# Minibinder variants against an actinomycete Activator of Hsp90 ATPase-like protein

Target sequence: MGILDITNSYAGWLTLWLEPLGEDRWLRPGETFRIRSDYDGEERDFVVDFWVDDEDRAAGIANVTVSIERGNPDAEVTDDNGGLVECGHQRPPEIDQKWAKAREKWERRATP

Starting minibinder sequence: MSKRRINPHPMKVKLSSGEEVDVLQVAVEKVKDGRLVTYDVQYKKKMYTITLTLKKGMTYTDFKKELAKKVIKELE

Structure prediction before any mutation:
Amino acid sequence: MGILDITNSYAGWLTLWLEPLGEDRWLRPGETFRIRSDYDGEERDFVVDFWVDDEDRAAGIANVTVSIERGNPDAEVTDDNGGLVECGHQRPPEIDQKWAKAREKWERRATP
Amino acid sequence: MSKRRINPHPMKVKLSSGEEVDVLQVAVEKVKDGRLVTYDVQYKKKMYTITLTLKKGMTYTDFKKELAKKVIKELE
């Protein structure tokens, strides 16, 4: 059983990316989320990578990617009260629009 | 099929030329044998779509190595 707590001590958003599941959760300053993988062995299960690019820095966003190495990529995320935190939790609405626009631009650049 | 997203932290793959390319995860689907993961790569104004299954029992580290090999094979 693998358990990892992530606390956002940054003054802005911390985006939690779960890989390879392809999921996101968004933490407000001061929040802690717990990640529990379904791996029940004794080996290291999590790889953590902190990163901020220039656009995110300007928008007050920091990122942490948690990669689930051995838990057959299933995981549960809970808050301090044990409540389930679903994919997309607290994602700002403008981020969905931003991602859709970025995908459109990406697809337009690739011409046969 | 789940809604596609651009991964804001793409994997980087180094080609034999020394060039690095971004490999963006765009879809993940749970299947019986594990997870079917789809990636987009743009190189020299062409888009390549690469799909690879993360099989049950495979580590994510080994999966990424196989993905990098497949990207190199497609682009070179």

The target was an Activator of Hsp90 ATPase-like protein from Actinomycetes. Its site for the 76-residue binder comprised a helix bearing Trp99, Arg103, Trp106 and Arg109, strands bearing Trp17, Glu19 and Trp51, and loops around Leu21, Glu69 and Asp74. All structures and binding changes described here were predicted by computation, and none was observed experimentally.

## The target helix and neighbouring surface

Asp40→Leu, applied to the binder's third strand, yielded a candidate predicted to bind about as well as the start. Both side chains rested against target Trp106, so a hydrophobic replacement for the carboxylate found no new partner. Asp40 was retained.

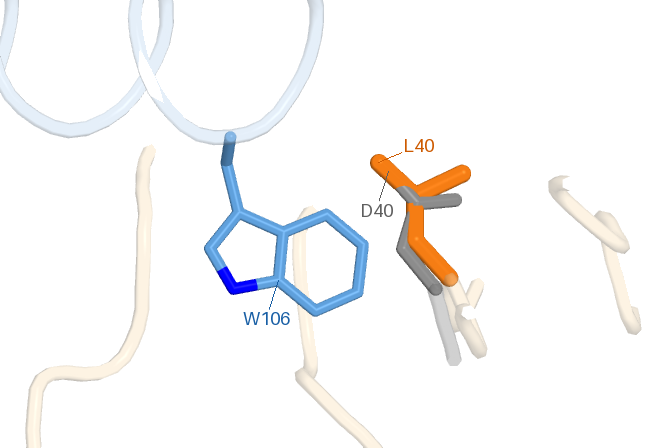
Asp40→Leu is shown beside target Trp106, with the old side chain gray, the new one orange and the target residue blue. In every panel, a dashed line is a polar contact in that particular model; the text follows the consensus of the predictions, so the two can differ.

Predicted affinity after Arg5→Glu stood level with that of the running best. In the binder's N-terminal loop, Arg5 had paired with target Asp24 and touched Trp99, but lay near the like charge of target Arg91. Glutamate held no stable contact, so lost attraction and relieved repulsion may have cancelled.

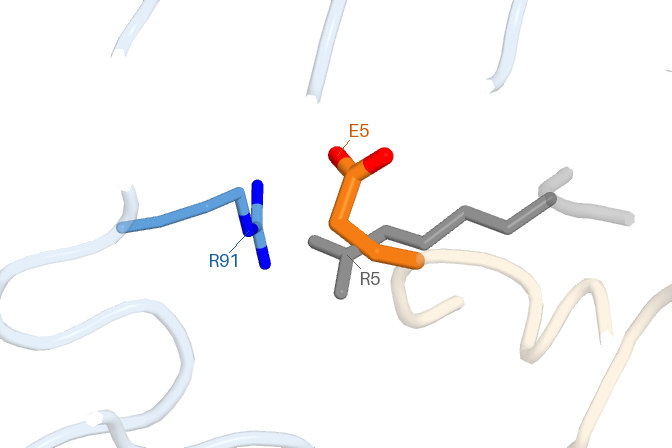
Arg5→Glu is shown near target Arg91, with the old binder superimposed on the new pose.

With Met47→Phe in the binder's fourth strand, binding was expected to stay about level. The ring kept methionine's contact with target Ala110 and also reached Trp106, but the added aromatic packing brought no evident benefit.

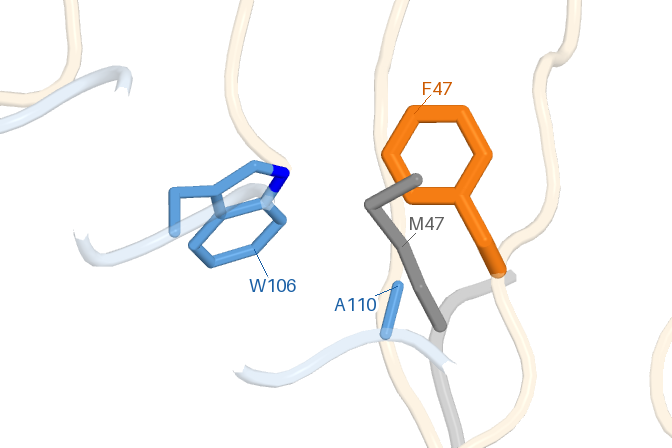
Met47→Phe is shown with target Trp106 and Ala110.

The Gln25→Tyr mutant, altered in the binder's second strand, looked neutral in the predictions. Glutamine's hydrogen bond to target Glu19 gave way to one with the Leu21 backbone, plus packing against Leu21 and Gly22. Binder Lys30 and Arg35 lost contacts at target Asp74 and Pro73, respectively, possibly offsetting the new ones.

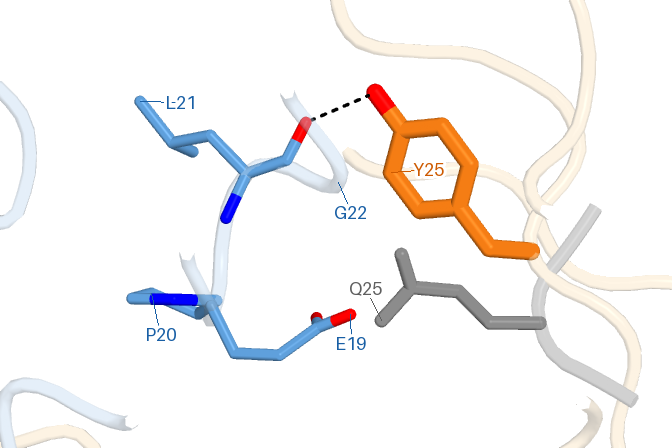
Gln25→Tyr is shown with target Glu19, Pro20, Leu21 and Gly22.

Asp40→Glu was predicted to leave the binder holding the target more tightly. Longer by a methylene, glutamate still lay against target Trp106, but also hydrogen-bonded to it and formed a salt bridge with Arg103. Binder Gln42 gained contact with target Arg109 as well. The extra reach may have helped, although no single contact was shown to be responsible. This candidate became the running best.

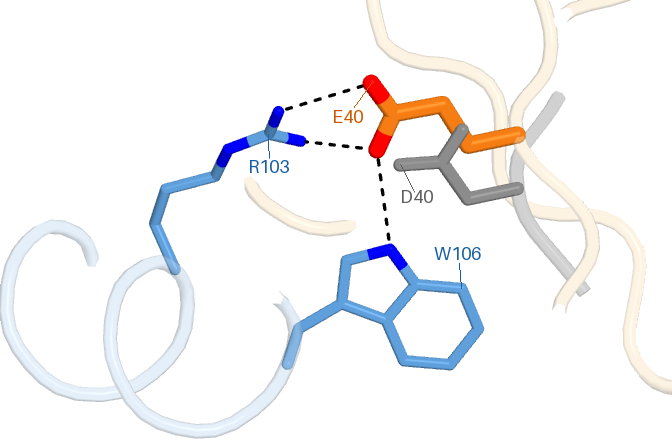
Asp40→Glu is shown with target Arg103 and Trp106.

Swapped into the running best, Lys45→Asp did not appreciably alter modelled binding. Either residue in this binder loop only grazed target Arg109 and Ala110, probably too lightly for the charge reversal to matter.

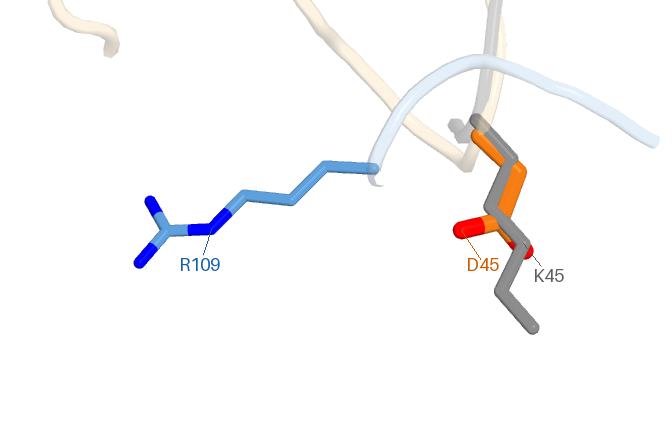
Lys45→Asp is shown near target Arg109.

Arg4→Ser, in the binder's N-terminal loop, yielded a candidate computed to match the running best. Arginine had formed a salt bridge with target Glu23 and a hydrogen bond to the Gly22 backbone. Serine had no lasting partner, suggesting that these links were dispensable.

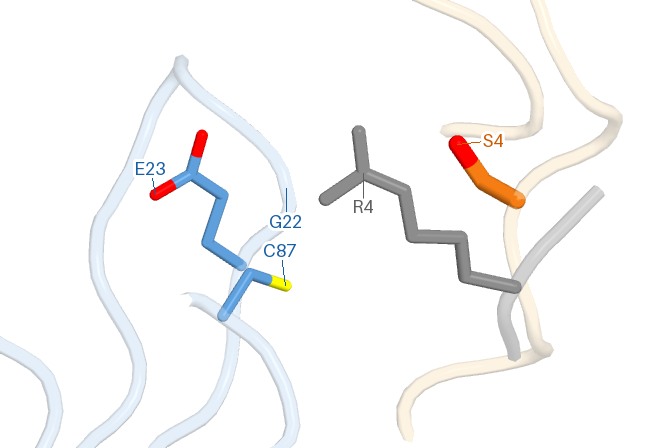
Arg4→Ser is shown with target Gly22, Glu23 and Cys87.

Computed affinity after Glu40→Asn stood level with that of the running best. Asparagine gave up the salt bridge to target Arg103 and the hydrogen bond to Trp106, which it only brushed. Those bonds therefore could not by themselves explain glutamate's earlier advantage. Glu40 was kept.

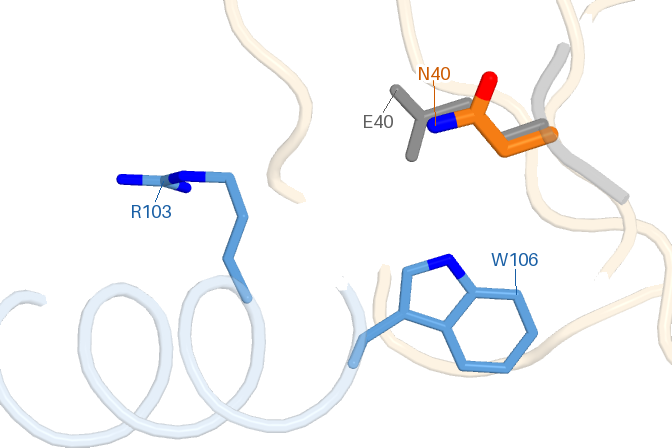
Glu40→Asn is shown with target Arg103 and Trp106.

## The binder's N-terminal loop

For the Ile6→Leu variant, binding was expected to remain much the same. Isoleucine lay against Ala102, Arg103 and Trp106 of the target helix, and its similarly hydrophobic isomer preserved this packing except at Ala102.

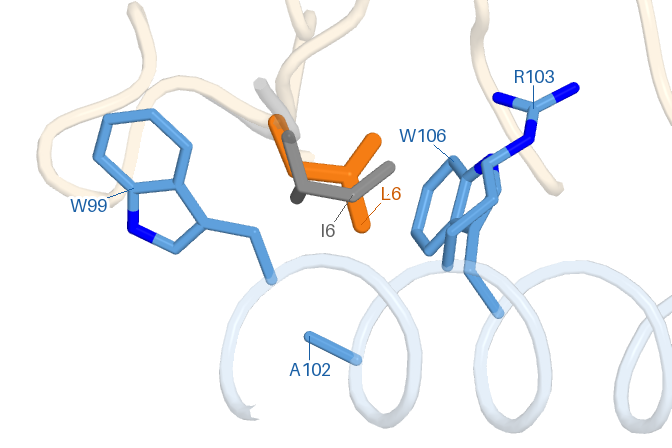
Ile6→Leu is shown with target Trp99, Ala102, Arg103 and Trp106.

As modelled, the His9→Tyr mutant looked neither better nor worse. Tyrosine kept histidine's contact with target Trp51, reached Trp17 and hydrogen-bonded to Asp56. In possible compensation, binder Pro8 exchanged target Trp51 for Trp99, and binder Gln25 lost its bond to target Glu19.

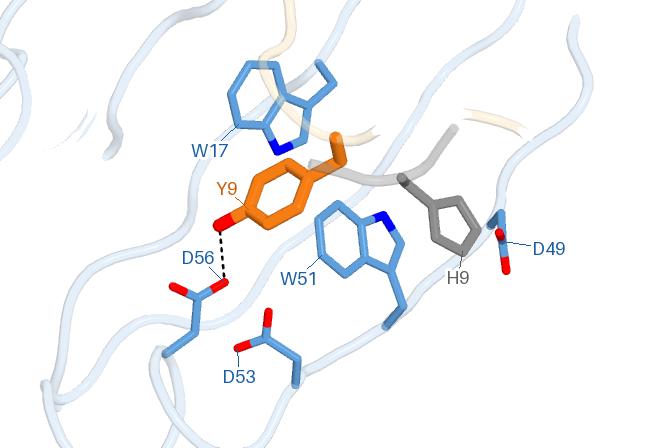
His9→Tyr is shown with target Trp17, Asp49, Trp51, Asp53 and Asp56.

Arg5→Tyr left the binder with about the same predicted affinity. In the running best, arginine leaned on target Trp99, whereas tyrosine made no persistent contact. As with glutamate, the result suggested that little depended on this side chain.

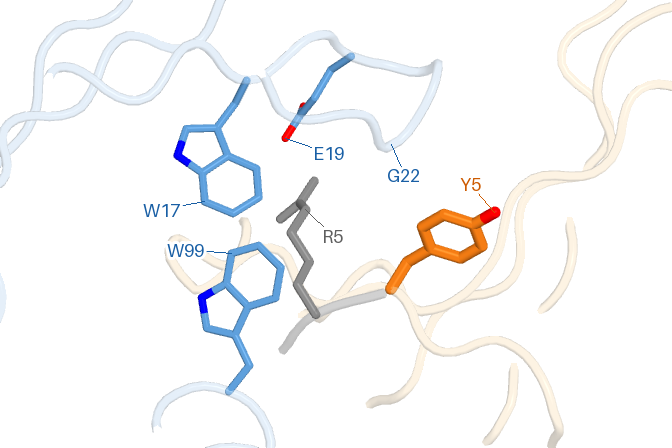
Arg5→Tyr is shown with target Trp17, Glu19, Gly22 and Trp99.

Introduced into the running best, Lys3→Arg made no clear difference to computed binding. Lysine had sat near the positive charge of target Arg103, while arginine, also positive, settled against no target residue. None of these loop mutations was carried forward.

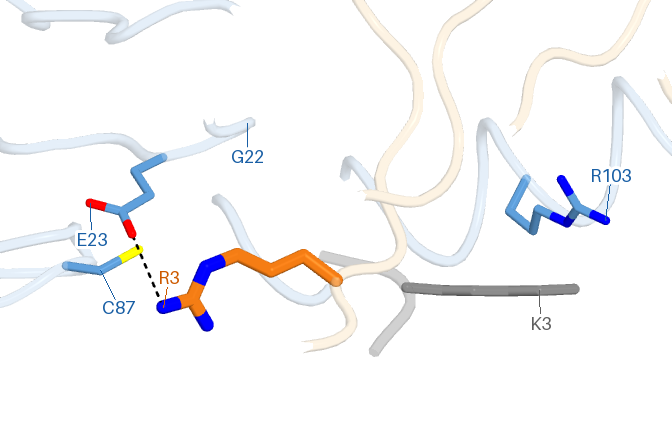
Lys3→Arg is shown with target Gly22, Glu23, Cys87 and Arg103.

## The target's Pro73 loop and Trp106 helix

Arg35→Asn, applied to the binder's third strand, yielded a predicted tighter binder. Asparagine stayed against target Leu21 but gave up arginine's salt bridge to Asp74 and hydrogen bond to the Pro73 backbone. These losses did not explain the gain, although a long, charged side chain may have been costly to immobilize and desolvate here. Asn35 joined Glu40 in the running best.

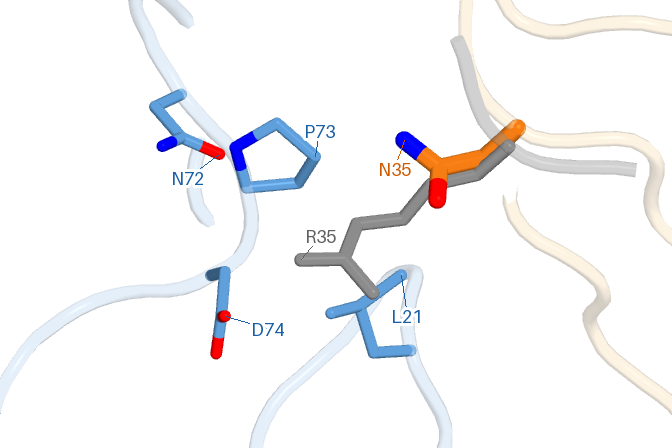
Arg35→Asn is shown with target Leu21, Asn72, Pro73 and Asp74.

Once Ile6→Leu was placed in this new background, binding was expected to stay level. Isoleucine touched target Arg103 and Trp106, and leucine only Arg103, so this loop residue's contact with the tryptophan seemed to matter little.

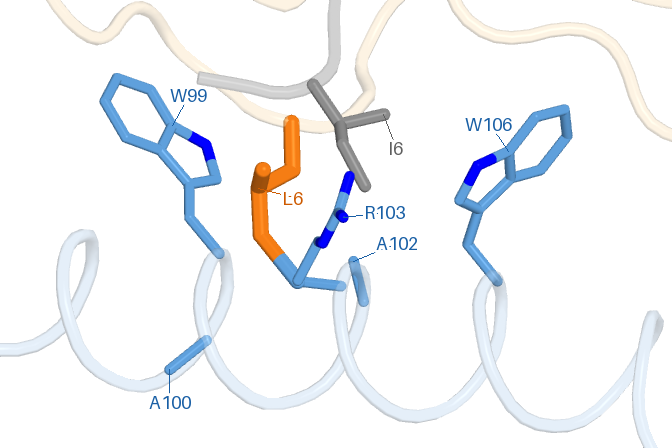
Ile6→Leu is shown with target Trp99, Ala100, Ala102, Arg103 and Trp106.

With Gln42→Ile in the binder's third strand, binding was expected to increase over the running best. Isoleucine lost glutamine's hydrogen bonds to the backbone of target Trp106 and Ala110, but still nestled against Trp106, Arg109 and Ala110. A compact hydrophobic group plausibly suited this surface of indole ring, arginine methylenes and alanine methyl.

Nearby, binder Asp22 gained packing with target Trp106 and a salt bridge to Arg109, and the backbones of binder Lys45 and target Thr111 hydrogen-bonded. Binder Met47 lost contact with target Trp106 and Ala110. Ile42 was carried forward.

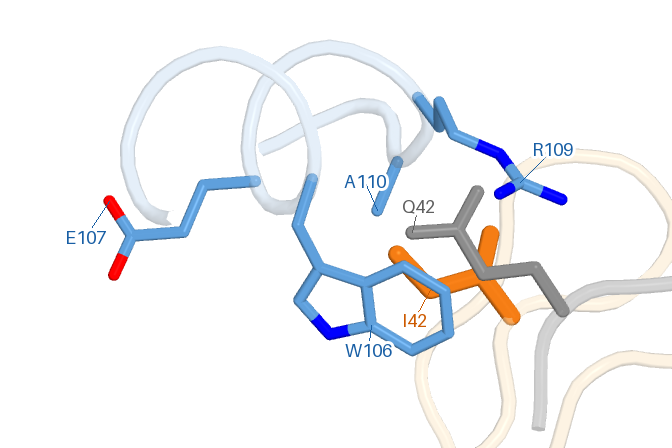
Gln42→Ile is shown with target Trp106, Glu107, Arg109 and Ala110.

The Ile6→Leu mutant of the Ile42 design looked equivalent to its parent in the predictions. Leucine kept isoleucine's contact with target Ala102 but not with Arg103. The helix apparently accepted either isomer, and Ile6 remained.

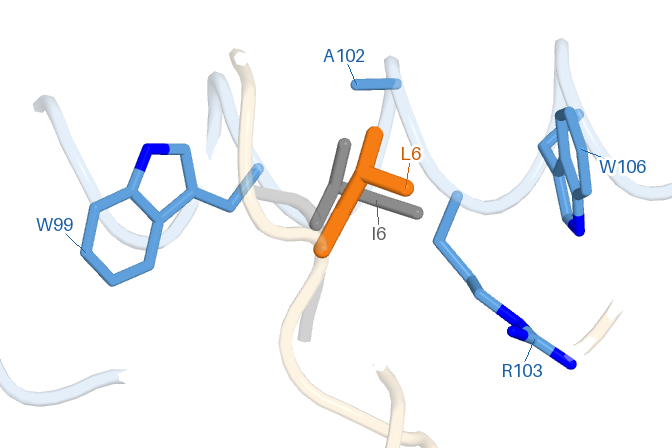
Ile6→Leu is shown beside target Trp99, Ala102, Arg103 and Trp106.

Asn35→Tyr was predicted to leave the binder bound about as tightly. The ring added target Pro73 to the existing Leu21 contact, while binder Lys30 lost its salt bridge to target Asp74 and binder Gln25 its bond to target Gly22. Since small and large neutral residues fared alike, the earlier gain may have come from removing arginine. Asn35 was retained.

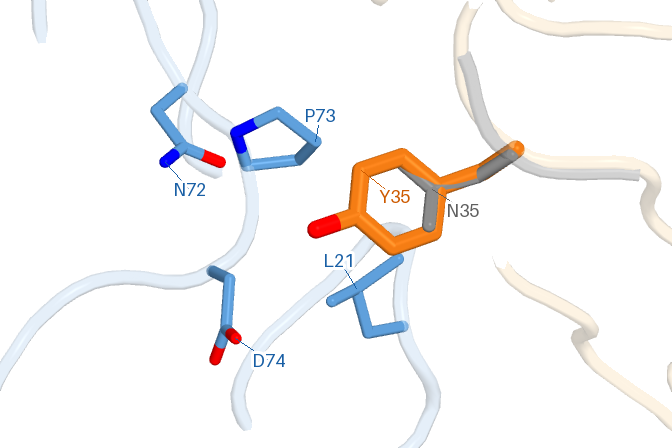
Asn35→Tyr is shown with target Leu21, Asn72, Pro73 and Asp74.

Swapped into the running best, Ile42→Trp impaired predicted binding. Tryptophan still touched target Trp106 and Arg109, but no longer Ala110. Binder Asp22 lost its packing and salt bridge on the helix, although binder Met47 regained its contacts. The indole was probably too bulky for the arrangement that isoleucine allowed, and Ile42 stayed.

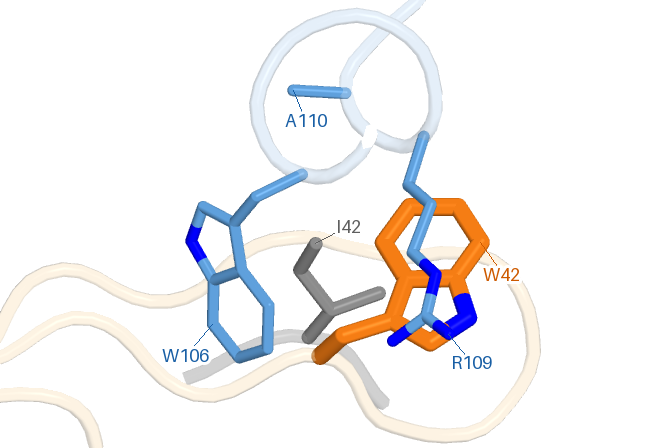
Ile42→Trp is shown with target Trp106, Arg109 and Ala110.

## The target's Glu69 loop

Thr61→Tyr, in the binder's helix, yielded a candidate modelled as equivalent to the running best. Threonine hydrogen-bonded to target Glu69 through both backbone and side chain, whereas tyrosine bonded through its backbone and lay against Glu69 and Arg70. Binder Lys64 gained a salt bridge to target Glu69 as binder Thr59 lost contact with it. The exchange appeared roughly even, and the mutation was not kept.

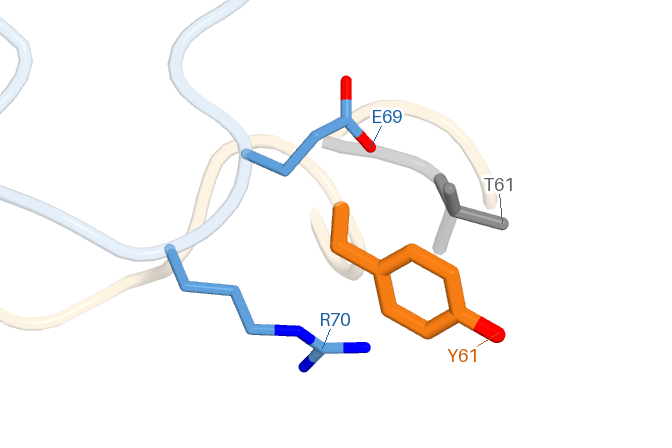
Thr61→Tyr is shown with target Glu69 and Arg70.

## The whole interface

The best design overall combined Arg35→Asn, Asp40→Glu and Gln42→Ile. It was predicted to bind far better than the start, and its interface was modelled with confidence.

Final sequence: MSKRRINPHPMKVKLSSGEEVDVLQVAVEKVKDGNLVTYEVIYKKKMYTITLTLKKGMTYTDFKKELAKKVIKELE

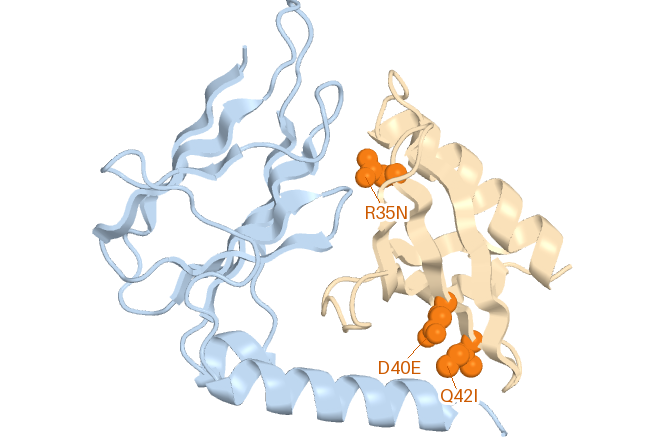
The final complex is shown with the target pale blue, the binder pale orange and the side chains that differ from the start as orange spheres.

The predictions favored a compact hydrophobic residue at binder position 42, against target Trp106, Arg109 and Ala110, where isoleucine outranked both polar glutamine and bulky tryptophan. At binder position 35, beside target Leu21, they favored an uncharged residue, with tyrosine matching asparagine. At binder position 40, facing target Arg103 and Trp106, glutamate was preferred to aspartate and leucine offered no gain, but asparagine's parity with glutamate suggested that the salt bridge was optional.

The rest of the modelled interface included binder Leu24 against target Trp106, binder Leu54 against target Pro20 and Pro73, binder Tyr60 against target Glu19, Pro20 and Ser67, and binder Asn7 and Pro8 against target Trp17. These positions were not varied, so their preferences remained untested. The mutations tried at binder positions 3 to 6, 9, 25, 45, 47 and 61 made little predicted difference. Overall, the predictions argued against arginine at position 35, excess bulk at position 42, and adding aromatic rings merely to make more contacts.